Biochemist: The target is the flagellar protein FlbD from Cystobacterineae, with this sequence: MIVLTRLDGRPLVVNADRILTAEATPDTVLLLDGGLHLMVREPPDEVVERVIAFRRRIAAGPARPGALVALPRPAPEE

The starting antibody Fv is: VH: EVQLVQSGAEVKKPGASVKVSCKASGFGLTFSSVHWVRQRPGQGLEWIGWIPLRIGLTMFDPKFQGKARITVDASISTAYLELSRLRSDDTAVYYCSRNLLAYWGQGTLVTVSS VL: AVVMTQTPLSLPVTLGQPASISCKSSQSLVDSEGVTVLNWFQQRPGQSPKRLIYLISKRDSGVPDRFSGSGSGTDFTLKISRVEAEDLGVYYCWQLFNMLSTFGQGTKLEIK

Predicted starting complex, target first:
């Protein structure tokens, strides 16, 4: 899950894996799988950065016994 | 400035195939999409289909399924429309467009004649 | 599939007078929490289409404020408050819903 900002300033929690497009029109419009469109304040590049950060955290996984690996953290964005 | 530049005009015989290119400049392509639209002589705009670039899952108007194919080469910021088994009524200007049709290419005339 | 019906198909006008173009969808374009993707385009002779209005009512940069869009559900309207000579051409509505898209048939705006 990532947190984005609706046009009115309220938080929007979105499953990053469901975002198909993020396009400036000039407002940023998200397309989610299933056909839902949403508007957010973040520019498309920032949406992409938050998706990448989320995917990196999931890919890191939990620490193994005896390994020196940082535990993944949720993306606590607004 | 965002620009979409399409390949040049094509003349084809019935039964042939054509591949039109659309190169984007001036913006990044991540999480973007490309739409293709045609306009036959004296007719209105017809939506062909589109591709969300992140996942490559193409969607088409039913009349173009099996006839049109949309592909992307992200390394050169270029989308392609391929039409197969051309007929004379495929003669049209073909446009690419992006960002919910905010940006349009200049169009590519494809003429199909014997 | 969603059918977009434009009326009128031909709209003769006097310069300086208002114009109104209707676009009607065969089904509601509203989803439960989302944005309605309904855009309006102008095409002048020999040119690529140009977007005027996006998301029902938002005017694109550089589009004069005499253009306005409105509507909801199945009924959408493009208005020109005072038609100028540069406004002549063909106008289209366009929707994107459930991953598929269609244009209306077009409305030719022409001088009486």
């Amino acid at each position: 899950m990532i947190v984005l900002t609706r046009l009115d300033g309220r938080p929007l929690v979105v499953n990053a894996d469901r975002i198909l497009t993020a396009e400036a029109t000039p407002d940023t419009v998200l397309l989610l799988d299933g056909g839902l469109h949403l508007m957010v304040r973040e520019p498309p590049d920032e949406v992409v950065e938050r998706v990448i950060a989320f995917r990196r955290r999931i890919a890191a996984g939990p620490a193994r016994p005896g390994a020196l690996v940082a535990l993944p953290r949720p993306a606590p964005e607004e | 400035e965002v620009q979409l530049v399409q390949s040049g005009a094509e003349v084809k015989k019935p039964g042939a195939s054509v591949k039109v290119s659309c190169k984007a400049s001036g913006f990044g392509l991540t999480f973007s999409s490309v739409h293709w639209v045609r306009q036959r002589p004296g007719q209105g705009l017809e939506w062909i289909g589109w591709i969300p670039l992140r996942i490559g899952l193409t969607m088409f108007d039913p009349k173009f399924q099996g006839k049109a194919r949309i592909t992307v080469d992200a390394s050169i910021s270029t989308a392609y429309l391929e039409l197969s088994r051309l007929r004379s009524d495929d003669t049209a200007v073909y446009y690419c467009s992006r960002n919910l049709l905010a940006y349009w290419g200049q169009g590519t005339l494809v003429t199909v004649s014997s | 599939a969603v059918v977009m019906t434009q009326t009128p198909l031909s709209l003769p006008v006097t310069l300086g007078q208002p114009a109104s173009i209707s676009c009607k969808s065969s089904q509601s374009l509203v989803d439960s929490e989302g944005v309605t993707v309904l855009n309006w385009f102008q095409q002048r002779p020999g040119q690529s289409p140009k977007r005027l209005i996006y998301l029902i009512s938002k005017r694109d940069s550089g589009v004069p404020d005499r253009f306005s869009g409105s509507g909801s559900g199945t009924d959408f309207t493009l208005k020109i408050s005072r038609v100028e000579a540069e406004d002549l051409g063909v106008y289209y509505c366009w929707q994107l819903f459930n991953m598929l898209s269609t244009f209306g048939q077009g409305t030719k705006l022409e001088i009486k």

Structural biologist: Every structure and binding effect here is inferred by computation, not measured.

Biochemist: Numbering sequentially along the heavy (H:) and light (L:) chains, would isoleucine in place of H:Pro52 be worth keeping?

Structural biologist: Yes, predicted binding improves. This CDR-H2 proline only grazes the target's Thr21, whereas isoleucine rests against its Leu20 and Leu31. The larger hydrophobic side chain probably covers those leucines better. This candidate becomes the parent sequence.

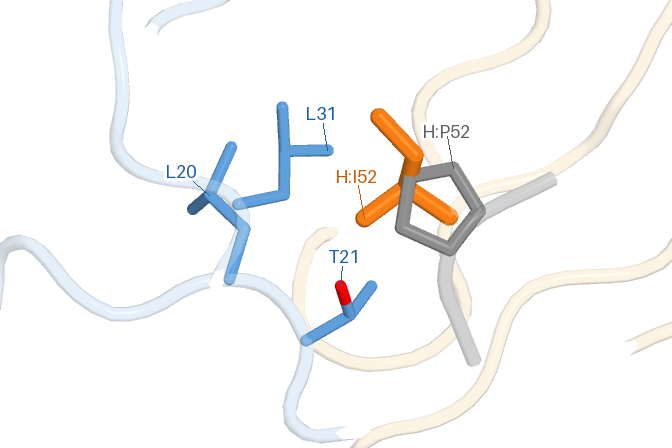
Isoleucine (orange) in place of H:Pro52 (gray), with target Leu20, Thr21 and Leu31 in blue. In every panel, a dashed line is a polar contact in that particular model; a bond that most other predictions lack is treated as absent in the text.

Biochemist: Does binding survive leucine in place of H:Ile52 and glutamate in place of L:Lys58 intact?

Structural biologist: No, it is predicted to weaken sharply. Leucine reaches the same two target leucines, but CDR-L2 loses its salt bridge to target Asp27, and H:Asn99 stops packing against target Glu23. The charge reversal is a plausible cause, though the two substitutions aren't separated.

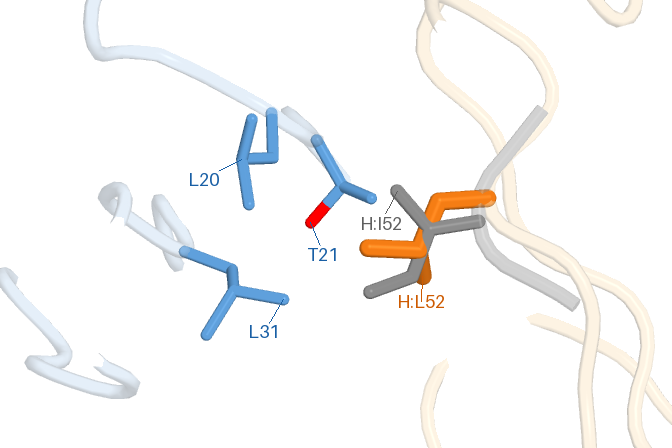
Leucine in place of H:Ile52, with target Leu20, Thr21 and Leu31.

Biochemist: What's the effect of serine in place of H:Thr30?

Structural biologist: Negative, and strongly so in the prediction. This CDR-H1 threonine only brushes target Leu20, yet serine leaves no reliable model of the complex. The contacts don't explain why one methyl group matters so much.

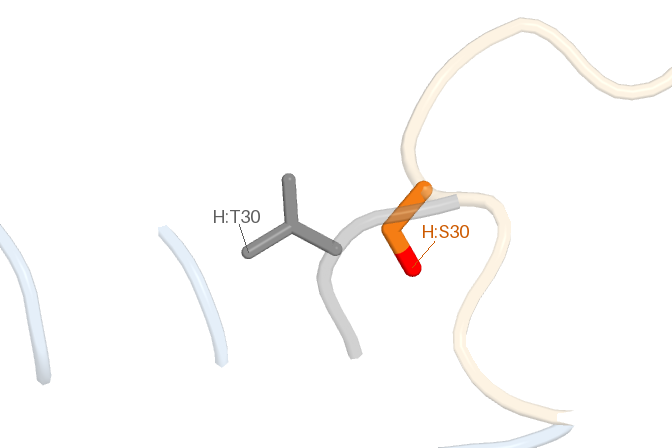
Serine in place of H:Thr30, overlaid on the parent's pose, with no target residue near enough to draw.

Biochemist: How do asparagine in place of H:Ser33 and tyrosine in place of H:Arg54 look for binding?

Structural biologist: Poor; modelled binding deteriorates greatly. Asparagine still hydrogen-bonds to target Glu23 and adds a bond to Thr21, but tyrosine loses arginine's bonds to the target backbone at Ala16 and Ile19. The antibody shifts, and H:Phe31 loses some packing and its backbone bond to target Ala22. Those losses seem to outweigh the gain.

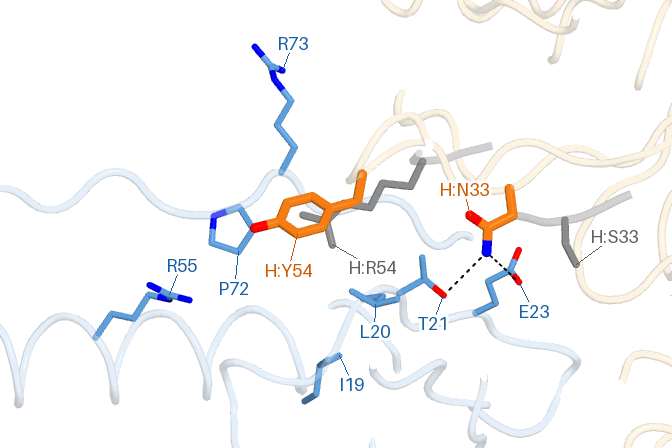
Tyrosine in place of H:Arg54 and asparagine in place of H:Ser33, with target Ile19, Leu20, Thr21 and Glu23.

Biochemist: Help me understand how valine in place of H:Phe31 and tyrosine in place of L:Leu96 affect recognition.

Structural biologist: Predicted recognition suffers badly. In the parent, phenylalanine lies against target Ile19, Thr21, Val48 and Val51, and the CDR-L3 leucine against target His37. This candidate can't be placed with confidence. Valine may be too small, or tyrosine too bulky.

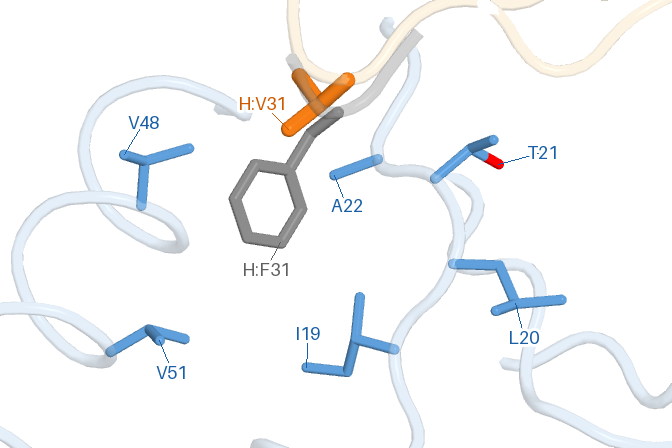
Valine in place of H:Phe31, with target Ile19, Thr21, Ala22, Val48 and Val51.

Biochemist: Would alanine in place of H:Val34 be worth adopting?

Structural biologist: No, computed binding declines steeply, and the docking becomes uncertain. The valine has no stable contact with the target, so it may instead support CDR-H1 from within the antibody.

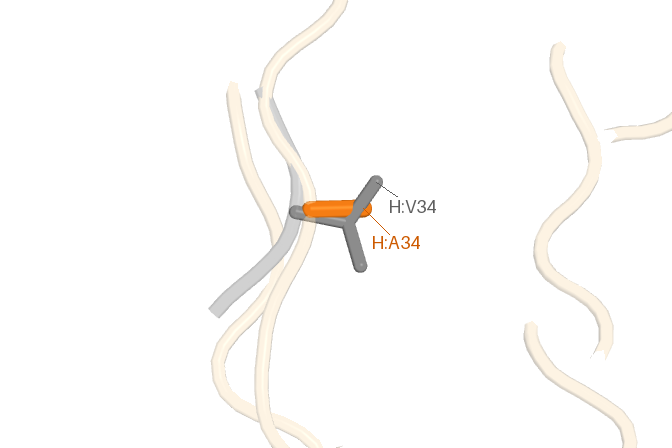
Alanine in place of H:Val34, overlaid on the parent's pose, with no target residue within drawing range.

Biochemist: Does binding hold up with tyrosine in place of H:Leu100 and glutamine in place of L:Met99?

Structural biologist: No, it is expected to weaken. In CDR-H3, tyrosine keeps leucine's contacts with target Thr25 and Val29, adds Glu23 and hydrogen-bonds to His37. In CDR-L3, glutamine retains target Gly35 but loses methionine's contact with Leu31. Uncovering that leucine may cost more than the new contacts repay.

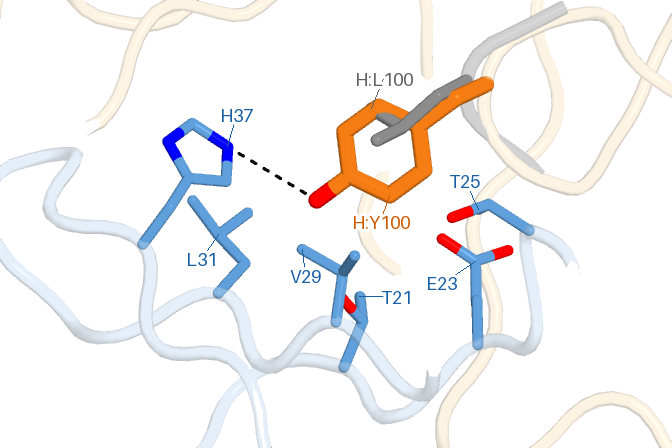
Tyrosine in place of H:Leu100, with target Glu23, Thr25, Val29 and His37.

Biochemist: Briefly, what's the effect of glycine in place of L:Ser32 and tyrosine in place of L:Met99?

Structural biologist: Positive, by prediction. Glycine, like serine, only skims target Leu36. Tyrosine gives up target Leu31 but lies against Leu20, Gly34 and Gly35, hydrogen-bonding to both glycines' backbones. L:Asp31 also gains a bond to target His37. A ring with a polar tip plausibly suits a leucine beside accessible backbone, though either substitution could contribute. Both enter the parent sequence.

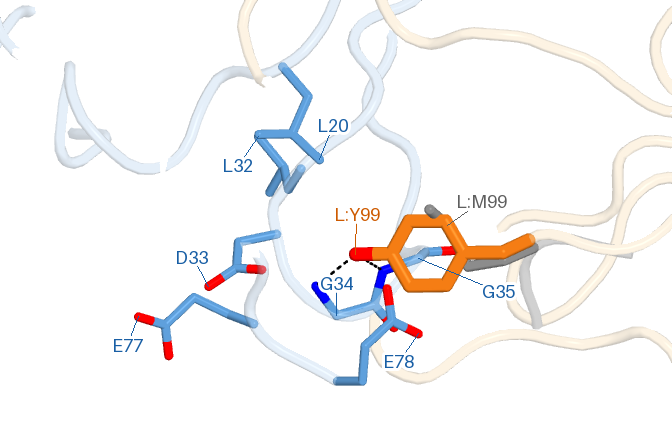
Tyrosine in place of L:Met99, with target Leu20, Gly34 and Gly35.

Biochemist: How do glutamine in place of H:Ser33 and histidine in place of L:Leu55 look?

Structural biologist: Poor; predicted binding falls far below the parent's, with no trustworthy arrangement. The small serine hydrogen-bonds to target Glu23, and the CDR-L2 leucine meets target Met39. Glutamine may crowd the first site, and histidine may be too polar for the second.

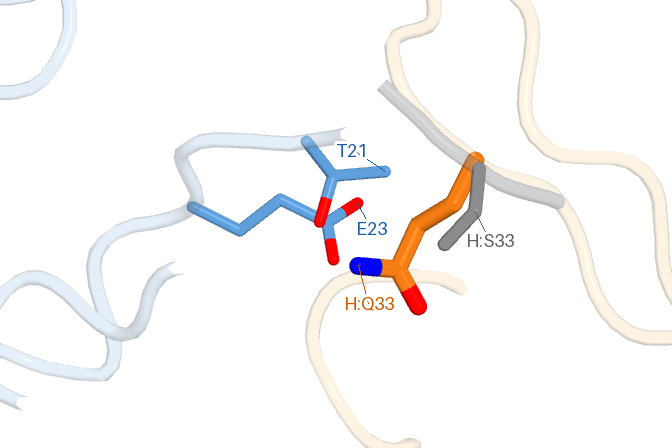
Glutamine in place of H:Ser33, overlaid on the parent's pose, with target Thr21 and Glu23.

Biochemist: I wonder what isoleucine in place of H:Phe31 and glutamine in place of L:Asn98 do for recognition.

Structural biologist: Modelled recognition improves. Isoleucine gives up target Ile19 and Val51, keeps Thr21 and Val48, and packs against Ala22 while retaining that backbone bond. Glutamine loses asparagine's faint contact with target Gly34 and Gly35. The antibody shifts, bringing H:Leu29 against target Asp45 and Val48, with a backbone bond to Asp45. That reseating may outweigh CDR-L1's loss of some contacts with target Leu36 and His37. Both substitutions carry forward.

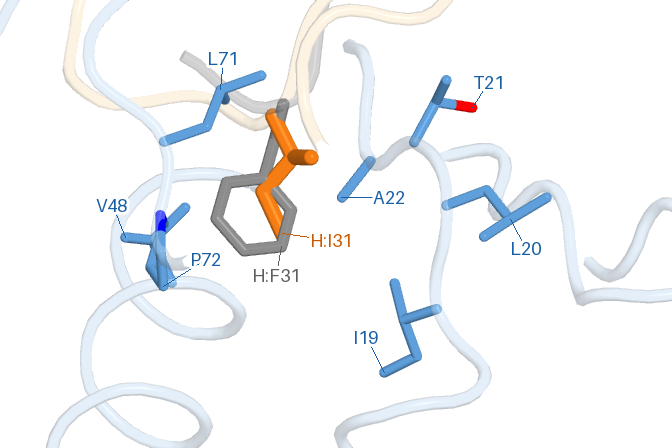
Isoleucine in place of H:Phe31, with target Ile19, Thr21, Ala22 and Val48.

Biochemist: Would glutamate in place of H:Ile31 and methionine in place of H:Asn99 be worth keeping?

Structural biologist: No, predicted binding declines drastically, and no convincing complex emerges. Glutamate would put a charge where isoleucine meets target Val48. In CDR-H3, methionine lacks the amide of an asparagine that hydrogen-bonds to the backbone of target Ala24. Either could be responsible.

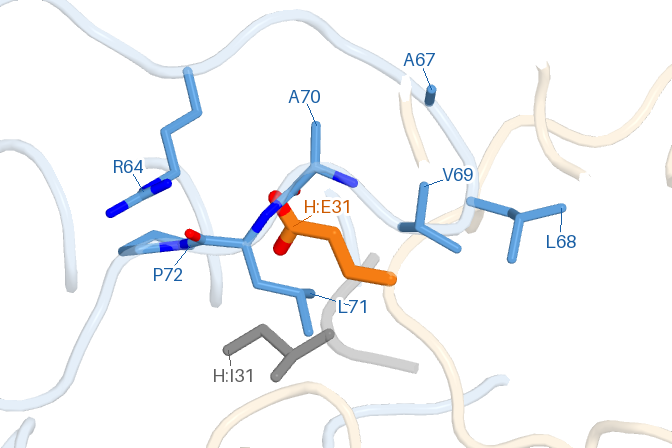
Glutamate in place of H:Ile31, overlaid on the parent's pose, with target Ala70, Leu71 and Pro72.

Biochemist: Does binding survive phenylalanine in place of H:Leu29 and tyrosine in place of L:Val37?

Structural biologist: No, computed binding weakens greatly, leaving the placement unclear. The parent's leucine sits against target Asp45 and Val48, and its CDR-L1 valine against target His37. One or both sites may lack room for a ring.

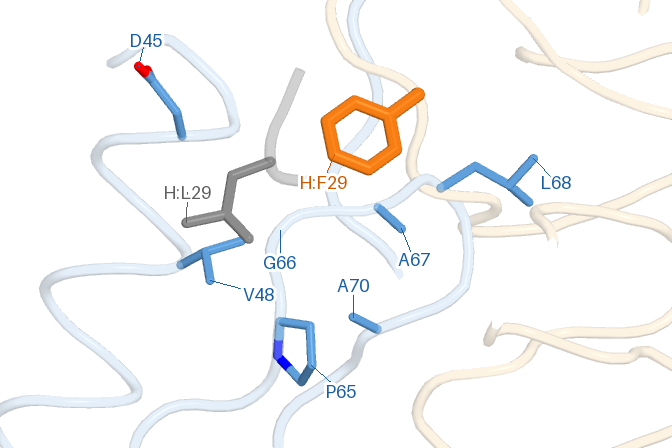
Phenylalanine in place of H:Leu29, overlaid on the parent's pose, with target Asp45 and Val48.

Biochemist: What's the effect of threonine in place of H:Arg98 and proline in place of H:Leu100?

Structural biologist: Negative, with a large predicted loss and no dependable pose. Arginine has no lasting target contact but may help shape CDR-H3. Proline could distort that loop and forfeit leucine's packing against target Thr25 and Val29.

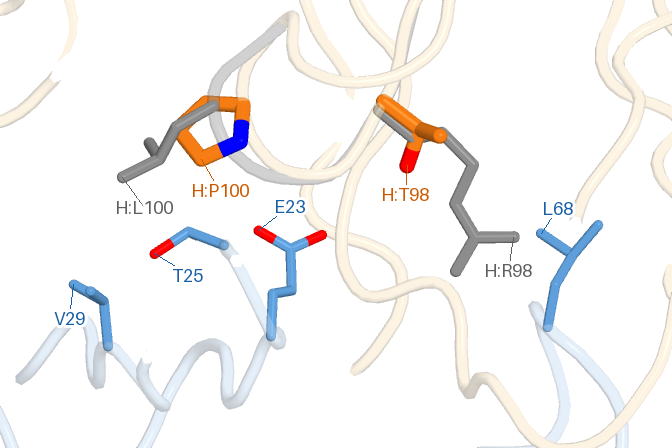
Proline in place of H:Leu100 and threonine in place of H:Arg98, overlaid on the parent's pose, with target Glu23, Thr25 and Val29.

Biochemist: How do tyrosine in place of H:Phe27 and leucine in place of H:Thr30 look?

Structural biologist: Poor; modelled binding deteriorates severely. Neither aromatic residue steadily touches the target, while leucine loses threonine's hydrogen bond to the backbone of target Ala22. The antibody shifts, and H:Leu29 leaves target Asp45 and Val48. Regained light-chain contacts, including L:Lys58's salt bridge to target Asp27, apparently can't compensate.

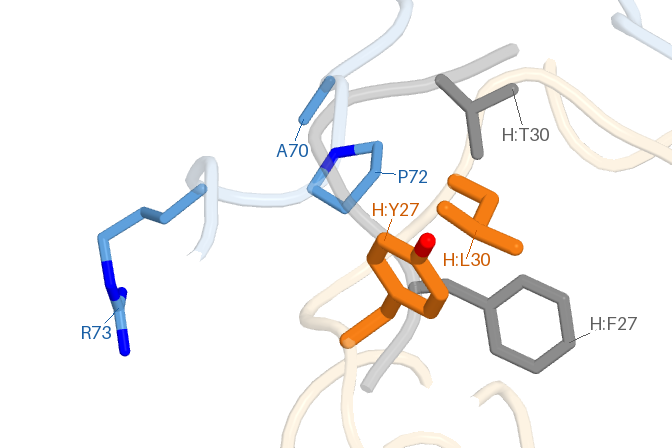
Leucine in place of H:Thr30 and tyrosine in place of H:Phe27, with the parent overlaid on the new pose beside target Ala70, Pro72 and Arg73.

Biochemist: Help me understand recognition with tyrosine in place of H:Leu29 and tryptophan in place of H:Arg54.

Structural biologist: It is predicted to suffer heavily, and the antibody docks differently. Tyrosine meets target Arg41, Glu42, Pro43 and Glu46 instead of Asp45 and Val48. Tryptophan meets target Val3, without arginine's bonds to Ala16 and Ile19. The new contacts seem a poor exchange for the original anchors.

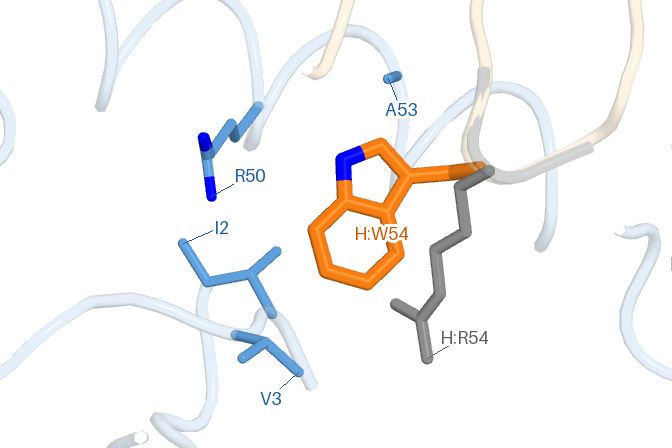
Tryptophan in place of H:Arg54, with the parent overlaid on the new pose beside target Ile2, Val3, Arg50 and Ala53.

Biochemist: Would asparagine in place of H:Arg54 be worth adopting by itself?

Structural biologist: No, expected binding declines sharply, with no well-defined complex. Arginine bonds to the target backbone at Ala16 and Ile19 and leans on target Pro72. Asparagine can donate hydrogen bonds too, but is probably too short to reach.

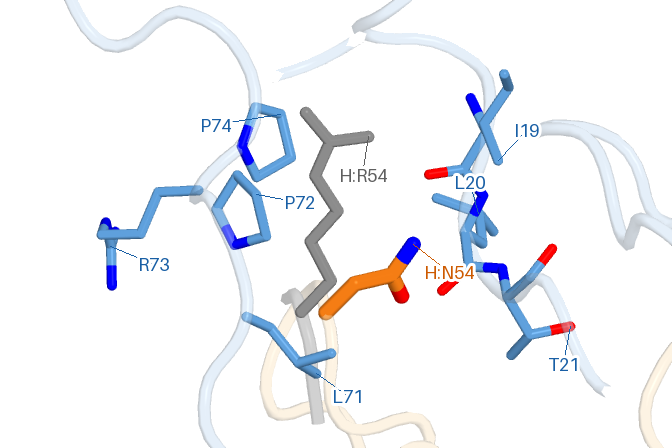
Asparagine in place of H:Arg54, overlaid on the parent's pose, with target Ile19, Leu20 and Pro72.

Biochemist: Does binding stay intact with valine in place of H:Gly28 and isoleucine in place of H:Arg54?

Structural biologist: No, it weakens greatly in the prediction. Isoleucine touches target Leu20 but cannot make arginine's hydrogen bonds. Valine, like glycine, has no steady target contact, yet neighbouring H:Leu29 and H:Thr30 lose their bonds to target Asp45 and Ala22. That suggests CDR-H1 is disturbed as well.

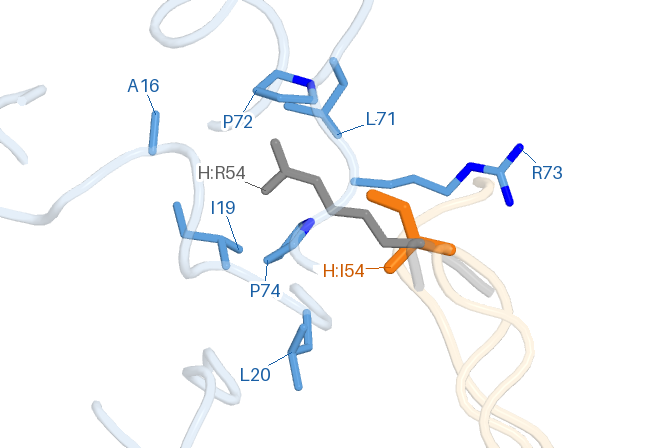
Isoleucine in place of H:Arg54, with target Ala16, Ile19, Leu20 and Pro72.

Biochemist: In short, what's the effect of isoleucine in place of H:Leu53 and serine in place of L:Glu33?

Structural biologist: Strongly negative for predicted binding, and the pose is unresolved. The parent's leucine rests on target Leu71, while its glutamate only grazes target Arg6, Leu36 and Leu38. Different branching might unsettle CDR-H2, but these contacts don't account for so large a loss.

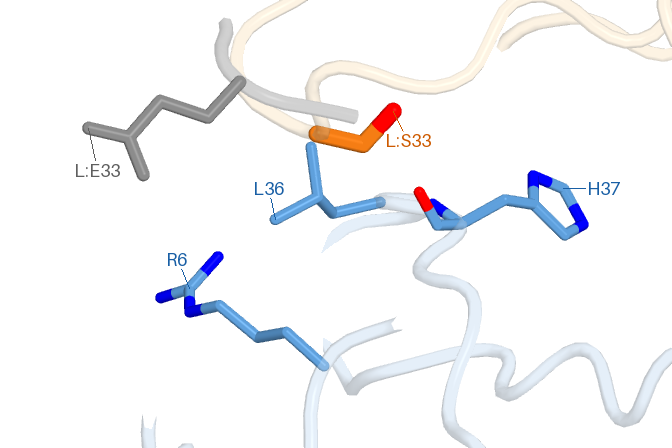
Serine in place of L:Glu33, overlaid on the parent's pose, with target Arg6, Leu36 and His37.

Biochemist: Which candidate is best overall?

Structural biologist: The one with isoleucine in place of both H:Phe31 and H:Pro52, glycine in place of L:Ser32, glutamine in place of L:Asn98 and tyrosine in place of L:Met99. Its interface is confidently modelled, and it is predicted to bind far better than the start: VH: EVQLVQSGAEVKKPGASVKVSCKASGFGLTISSVHWVRQRPGQGLEWIGWIILRIGLTMFDPKFQGKARITVDASISTAYLELSRLRSDDTAVYYCSRNLLAYWGQGTLVTVSS VL: AVVMTQTPLSLPVTLGQPASISCKSSQSLVDGEGVTVLNWFQQRPGQSPKRLIYLISKRDSGVPDRFSGSGSGTDFTLKISRVEAEDLGVYYCWQLFQYLSTFGQGTKLEIK

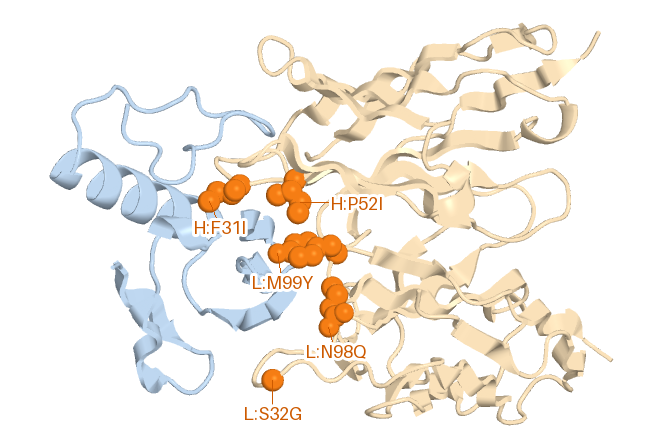
The whole final complex, with the target pale blue, the antibody pale orange and the substituted side chains as orange spheres.

Biochemist: So what does this target want from a binder?

Structural biologist: The predictions favor aliphatic side chains over its hydrophobic patches: H:Ile52 on target Leu20 and Leu31, H:Leu29 and H:Ile31 around target Val48, and H:Leu100 on target Thr25 and Val29. Light-chain valines and leucines cover target His37 and Met39. Of the adopted substitutions, only H:Ile52 has its benefit isolated.

They also favor hydrogen bonds to the target's backbone, from the long H:Arg54 to Ala16 and Ile19, from H:Thr30 and H:Ile31 to Ala22, from H:Asn99 to Ala24, and from L:Tyr99 to Gly34 and Gly35. The small H:Ser33 suits target Glu23.

They disfavor replacing H:Arg54 or trimming H:Thr30 or H:Val34. Less certainly, since the evidence comes from paired substitutions, they disfavor rings at H:Leu29, a negative charge at H:Ile31 or L:Lys58, larger residues at H:Ser33 and proline at H:Leu100.